# Substitutions in a minibinder against threonine--tRNA ligase

The target is bacterial threonine--tRNA ligase.

Target sequence: MLHRAILGSLERFIGILIENFAGALPLWLAPVQAVVLNISEKQADYAADVAQKLHRVGFRAEADLRNEKITYKIREHSLNRLPYQLVVGDKEKADGLVAVRTRGGQDLGQMTVEALIERLHGEVAARSGTA

Starting binder sequence: SRAERAARLRKEFWRRSKEFLKAAKEYLKQRKKFRREYRKEKSPKKRARLLKRYLRYAMRVKNKGMGLMKLAAEVEAAQ

Here is the predicted structure of the unmutated complex.
């Protein structure tokens, strides 16, 4: 039988483990750090180019070019807890932008690919156990 | 190579993190059930059985989480 203080310590330690590992997958540990999602076939080449640019600077990124509704792709990747989703439609393709969503469902709006790279470098360098 | 090792370790971490998430959800469910039932139970024998069952879930999630901690350190070393 565990002493009451020992049981409390065990439950506190489990709480820390859950906070660190059952929620968000830290960016530096994620096998896929970002997924690029084209809204339609018209942006497929741009989505692939964005993923390639991220690869060139050392990030693990993929493009989801499936012919599926964008809302379905967003939901699927959110359920898989990918750190970043990068949505690209006509405006993003035309202006060299991505619409950024985090795995917590936060919409960070549009930014350039270069601004995204700077953000990702900063997050990896910070290396948070909960990030 | 180091890059290939790190990639394999990250994929394993992700696979095991999904298993950990499942164990964590079950642990939290069993903790609520345990606290509710243990508070009401007067029999020392039945209280011991409730605690033993709850500890089984608690140790399972703890061990999986500690494994993830160790695996994260291995990923860091391989990068």
């Amino acid at each position: 039988m565990l002493h009451r203080a020992i049981l409390g310590s065990l439950e506190r330690f489990i709480g820390i483990l859950i906070e660190n590992f059952a929620g968000a997958l830290p960016l530096w540990l994620a096998p896929v750090q970002a997924v690029v999602l084209n809204i339609s076939e018209k942006q497929a080449d741009y989505a692939a180019d964005v993923a390639q640019k991220l690869h060139r600077v050392g990030f693990r990124a993929e493009a989801d070019l499936r012919n599926e509704k964008i809302t379905y792709k967003i939901r699927e990747h959110s359920l898989n807890r990918l750190p970043y989703q990068l949505v690209v439609g006509d405006k993003e393709k035309a202006d060299g932008l991505v619409a950024v969503r985090t795995r917590g469902g936060q919409d960070l709006g549009q930014m350039t690919v270069e601004a995204l790279i700077e953000r990702l470098h900063g997050e990896v360098a910070a290396r948070s156990g909960t990030a | 190579s180091r890059a290939e090792r790190a990639a394999r370790l990250r994929k394993e971490f992700w696979r095991r993190s999904k298993e950990f998430l499942k164990a964590a959800k079950e642990y939290l469910k069993q903790r609520k059930k345990f606290r509710r039932e243990y508070r009401k139970e007067k029999s020392p024998k039945k209280r011991a059985r409730l605690l033993k069952r709850y500890l089984r879930y608690a140790m399972r999630v703890k061990n999986k989480g500690m494994g993830l901690m160790k695996l994260a350190a291995e990923v860091e070393a391989a990068q």

All structures and binding effects described here are computed predictions, and none has been measured.

## Round 1

Q: Should the L51T variant bind the target worse than the starting design?

A: No, it is predicted to bind about as well. L51, in the binder's second helix, only grazes target L2 and L7, and threonine makes no lasting contact, so there seems little to lose. The substitution is not kept.

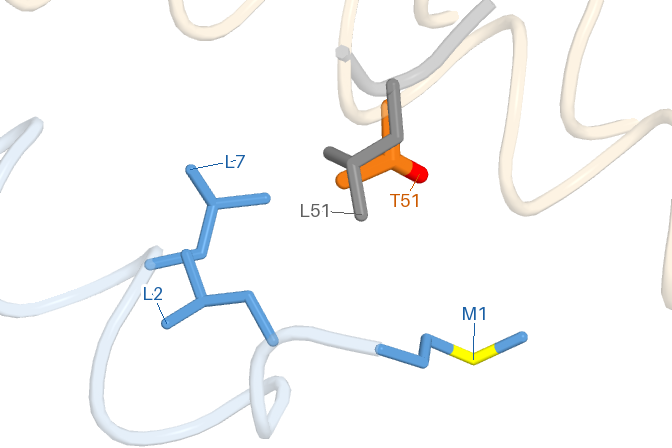
L51T near target M1, L2 and L7, with the old side chain in gray, the new one in orange and target residues in blue. In every panel, a dashed line is a polar contact in that particular model; the text goes by what most predictions agree on, which may be fewer bonds.

## Round 2

Q: Is binding diminished in the F20Y variant?

A: Yes, predicted binding is greatly diminished. F20, in the binder's first helix, nestles among target L17, I18, F21 and A22. With tyrosine, the binder cannot be placed reliably on the target, perhaps because this nonpolar patch cannot accommodate a hydroxyl. F20 stays.

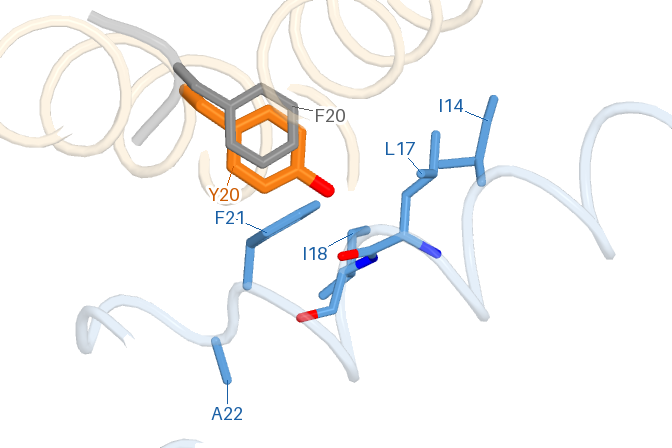
F20Y with target I14, L17, I18, F21 and A22.

## Round 3

Q: Would L55F likely compromise the binder's hold on the target?

A: Unlikely; the predicted hold stays about the same. On the second helix, binder L55 touches target L2, while phenylalanine also reaches L10. Binder L51, Y54 and A58 gain contacts with target L2, L7 and L10, respectively, but the added packing brings no evident benefit. L55 stays.

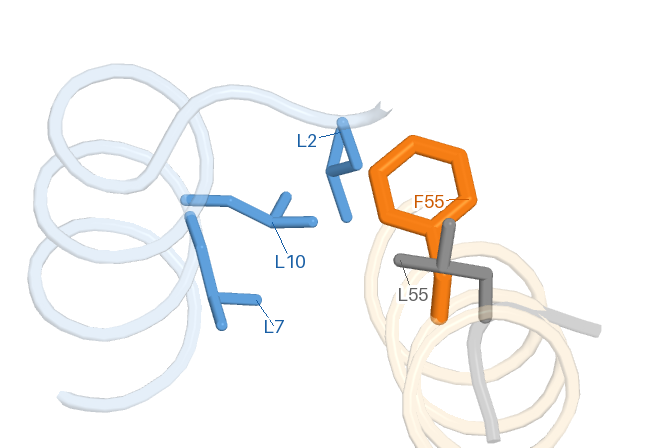
L55F with target L2, L7 and L10.

## Round 4

Q: Does the variant with R10T and L28F gain or lose affinity?

A: It loses predicted affinity, and both first-helix substitutions are dropped. Binder R10 lies against target L29, P31 and R60. Threonine removes a positive charge beside target R60 but gives up L29. Binder F28 meets target I18 as leucine does, yet binder Y27 loses I18 and binder F20 loses target A22. Lost packing may outweigh any relief of repulsion, though either substitution could be responsible.

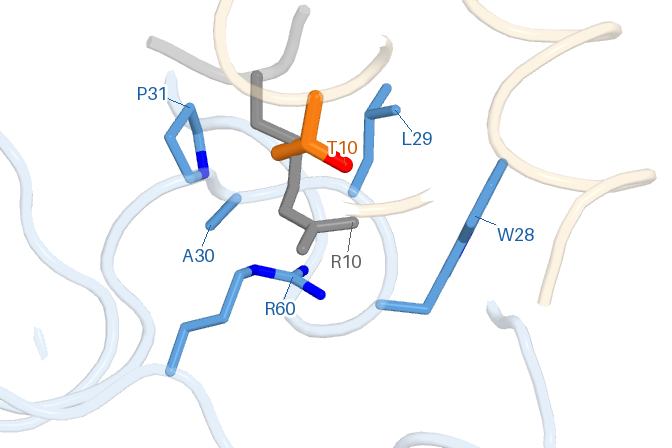
R10T with target L29, P31 and R60.

## Round 5

Q: Do L51R and L55R together improve binding?

A: No; predicted binding is neither better nor worse. Neither arginine settles against the target, so binder position 55 gives up target L2, while binder Y54 and A58 pick up target L7 and L10. Both substituted positions appear tolerant, even of charge. The pair is not kept.

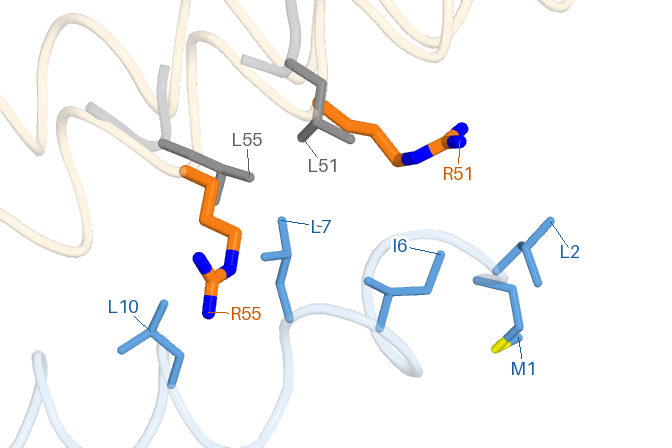
L51R and L55R near target L2, L7 and L10.

## Round 6

Q: Would L21Y with Q79W make a stronger or a weaker candidate?

A: Weaker, the prediction suggests. In the binder's first helix, Y21 touches target A22 just as leucine does. At the binder's tail, Q79 only brushes target W28, whereas tryptophan lies against W28, V124 and R127. Binder R10 also gains a hydrogen bond to the backbone of target W28. These gains do not explain the decline, and both substitutions are discarded.

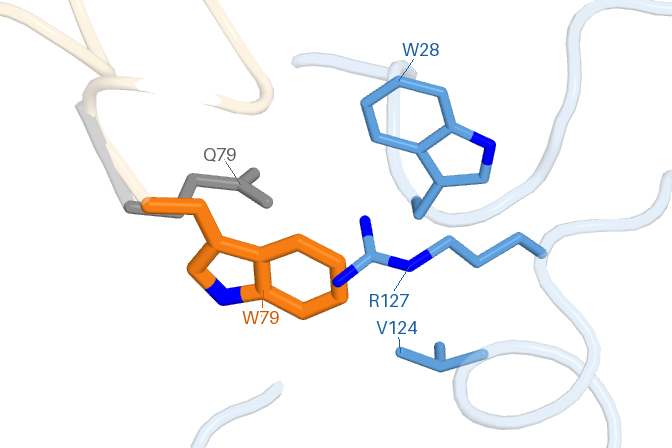
Q79W with target W28, V124 and R127.

## Round 7

Q: Should the F20L variant bind worse than the best design so far?

A: Yes, it is predicted to bind far worse. Phenylalanine's fit against target L17, I18, F21 and A22 gives way to an uncertain binding arrangement. Leucine is nonpolar but smaller, and tyrosine is aromatic but carries a hydroxyl, so the site seems to need both the shape and the nonpolar character of phenylalanine. Binder F20 stays.

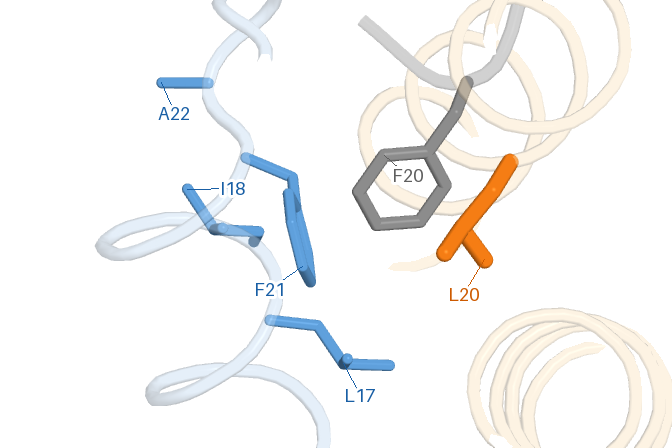
F20L with target L17, I18, F21 and A22.

## Round 8

Q: Is binding diminished in the S17Y variant?

A: No; predicted binding is enhanced. Binder S17, in the first helix, forms a hydrogen bond with target R81. Tyrosine instead bonds to the backbone of target F21 and rests against F21 and L25, so both its hydroxyl and its ring plausibly contribute. Binder W14 also gains a hydrogen bond to the backbone of target L29 and contact with R60, although binder R10 and A72 lose target L29 and binder F20 loses target A22. S17Y is carried forward in the best design so far.

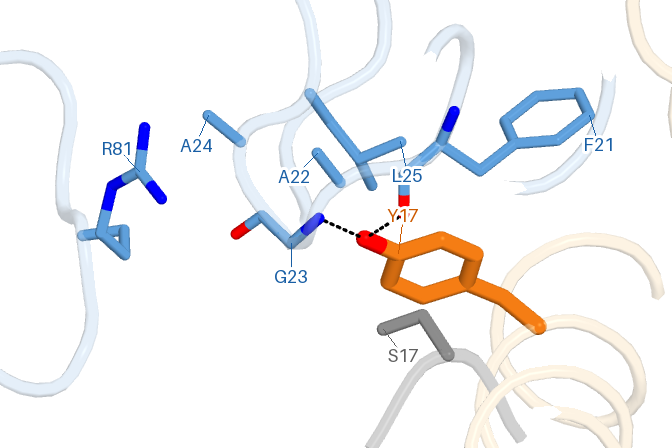
S17Y with target F21, L25 and R81.

## Round 9

Q: Would R31L likely compromise the binder's hold?

A: Yes, it is expected to weaken the hold. Binder R31, in the first helix, only skims target E11. Leucine presses against that glutamate, and binder Y54 loses its hydrogen bond and packing there. Binder M59 also loses target L10, while binder L51 gains target L2 and L7. Crowding a carboxylate with a nonpolar group while removing a polar partner is a likely cost. R31 stays.

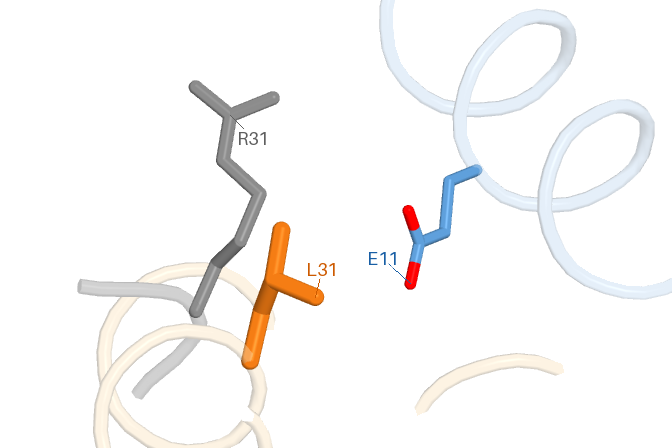
R31L beside target E11.

## Round 10

Q: Does the variant with R35H and E76M gain or lose affinity?

A: It loses predicted affinity. In the first helix, binder R35 trades its salt bridge to target E11 for a histidine hydrogen bond, although binder R31 forms a bridge instead. In the second, binder M76 keeps glutamate's contact with target W28 but loses R127. Binder W14 also shifts from target L29 and R60 to L25. The cost cannot be assigned to one substitution, and neither is kept.

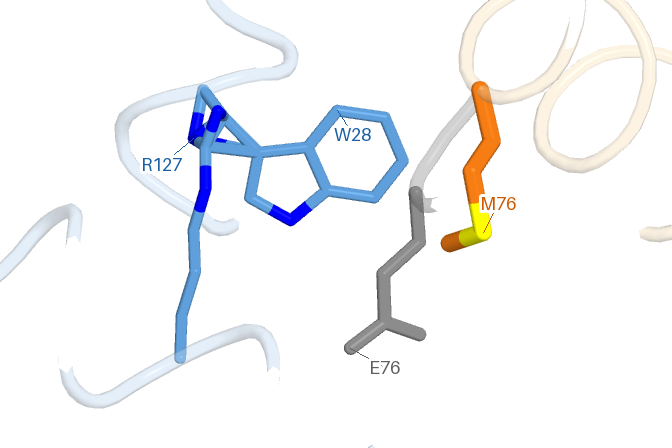
E76M with target W28 and R127.

## Round 11

Q: Does L28I represent an improvement in binding?

A: No; modelled binding is about the same. Binder L28 sits against target I18, which isoleucine hardly reaches, while binder R31 gains a salt bridge to target E11. The effects may cancel, or both may be minor. L28 stays.

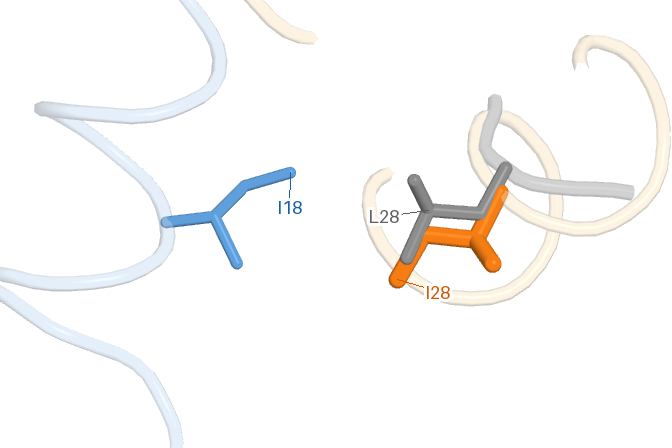
L28I beside target I18.

## Round 12

Q: Would L51A with A73R make a stronger or a weaker candidate?

A: Weaker, according to the prediction. Alanine at binder position 51 gives up faint contact with target L2 and L7, and position 73, also in the second helix, has no persistent target partner before or after. Binder F34 gains contact with target L7. The contacts leave the loss unexplained, and the pair is dropped.

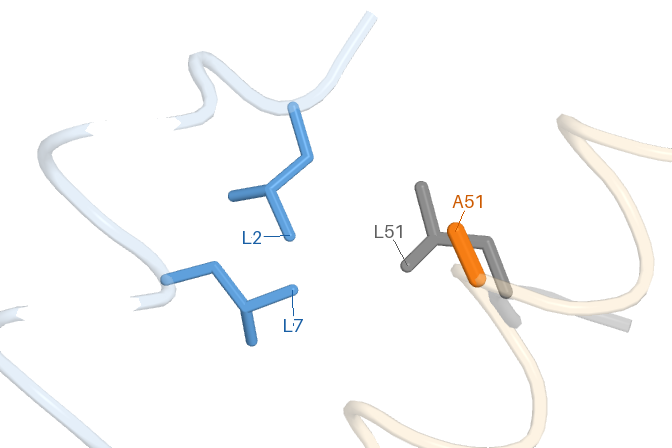
L51A near target L2 and L7.

## Round 13

Q: Should the variant with F13M and Y27F bind worse than the best design so far?

A: Yes, it is expected to bind far worse. In the first helix, binder F13 spans target F21, L25 and L29, but methionine retains only L25. Binder Y27 covers target I14 and I18, but phenylalanine retains only I14. Binder W14 loses its bond to target L29 and its contacts with A30 and R60, meeting L82 instead. Thinner nonpolar packing is a plausible cause, though neither substitution is tested alone. Both are discarded.

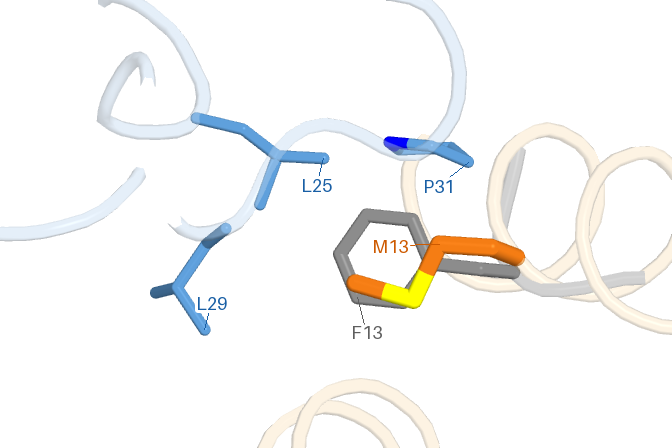
F13M with target L25, L29 and P31, the old binder overlaid on the new pose.

## Round 14

Q: Is binding diminished in the variant with A72M and E76A?

A: No; computed binding is enhanced. Near the end of the second helix, binder A72 scarcely reaches target W28 and L29, whereas the longer, flexible methionine fits against both and against F21. Binder A76 keeps glutamate's contact with target W28 and lets go of R127. Filling this nonpolar space may explain the gain, but the two effects are not separated. Both substitutions join S17Y in the best design so far.

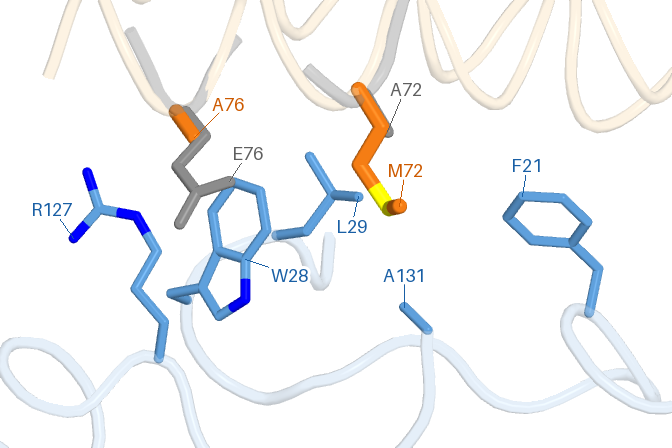
A72M and E76A with target F21, W28, L29 and R127.

## Round 15

Q: Would R31Q likely compromise the binder's hold?

A: Unlikely; the predicted hold is about the same. Glutamine replaces binder R31's glancing contact with target E11 with a hydrogen bond. Set beside R31L, this suggests that the glutamate prefers a polar neighbour, which need not be charged. R31Q is not kept.

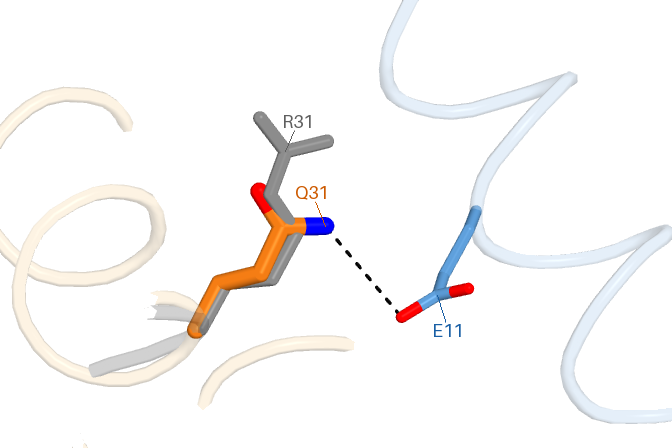
R31Q beside target E11.

## Round 16

Q: Does the variant with R10S and A24I gain or lose affinity?

A: It loses a great deal of predicted affinity. Serine at binder position 10 replaces the like-charge pairing with target R60 with a hydrogen bond and touches target P31. Binder I24, also in the first helix, meets target I18 as alanine does. Binder W14 moves from target L29, A30 and R60 to L25, losing its backbone hydrogen bond. That shift or isoleucine's extra bulk may be costly, but the cause is not isolated. Neither substitution is kept.

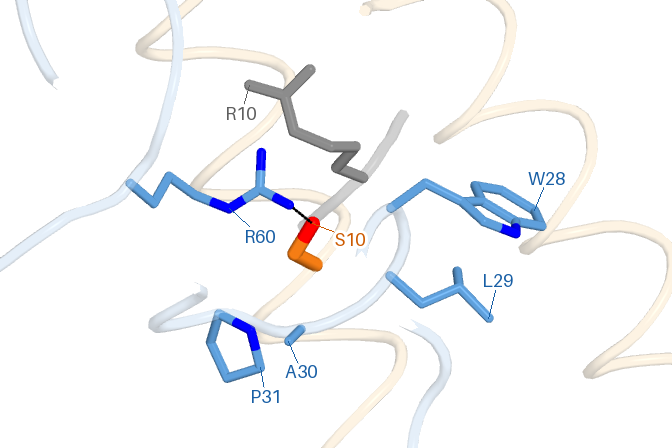
R10S with target P31 and R60.

## Round 17

Q: Do K62H and G65F together improve binding?

A: No, they bring a large predicted regression. In the second helix, binder K62 stretches across target L10, F13 and I14, while histidine reaches only F13. Binder G65 makes scant contact with target L17 and F21, and phenylalanine presses on both. The binder shifts: its R10 leaves target R60 for V32 and E62, and its F13 leaves target L29 for P31. The new ring may act as a wedge, though histidine could also be responsible. Both are dropped.

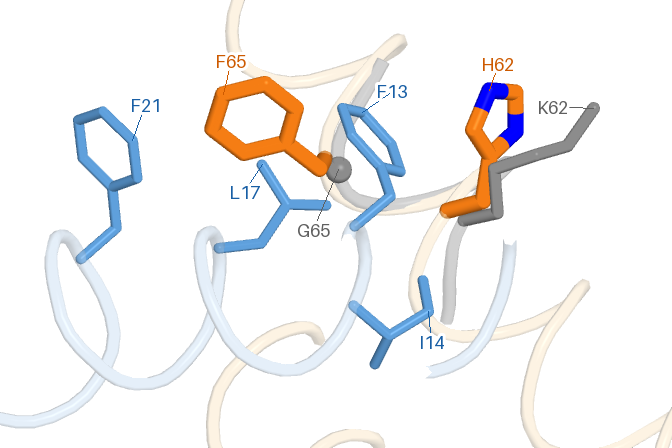
K62H and G65F with target F13, I14, L17 and F21, the old binder overlaid on the new pose.

## The final design and what this target wants

The best design overall carries S17Y, A72M and E76A. It is predicted to bind far better than the start, with a confidently modelled interface.

Final binder sequence: SRAERAARLRKEFWRRYKEFLKAAKEYLKQRKKFRREYRKEKSPKKRARLLKRYLRYAMRVKNKGMGLMKLMAEVAAAQ

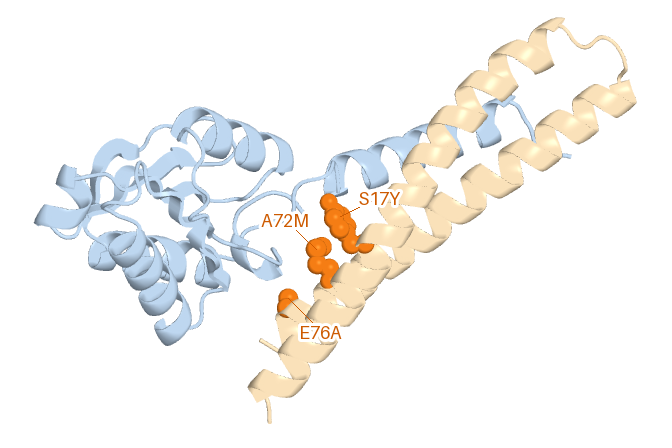
The final complex, with the target in pale blue, the binder in pale orange and the side chains from S17Y, A72M and E76A as orange spheres.

The predictions favor a binder that covers the nonpolar surface formed by target I14, L17, I18, F21, L25, W28 and L29. On the binder's first helix, the clearest preferences are phenylalanine at 20 and tyrosine at 17, which combines packing with a hydrogen bond to the target backbone. Paired substitutions also argue for keeping binder R10, F13, A24 and Y27, and for preserving the bond from binder W14 to the backbone of target L29. On the second helix, the predictions favor M72 together with A76, and the long K62 together with the small G65. Around target E11, they favor polar partners such as binder R35 and Y54, with arginine or glutamine at 31.

The predictions disfavor tyrosine or leucine at binder position 20, leucine at 31 and, less certainly, added bulk at 24 or 65. The substitutions tried at binder positions 51 and 55 offer no predicted gain, and extra contacts alone do not ensure better predicted binding.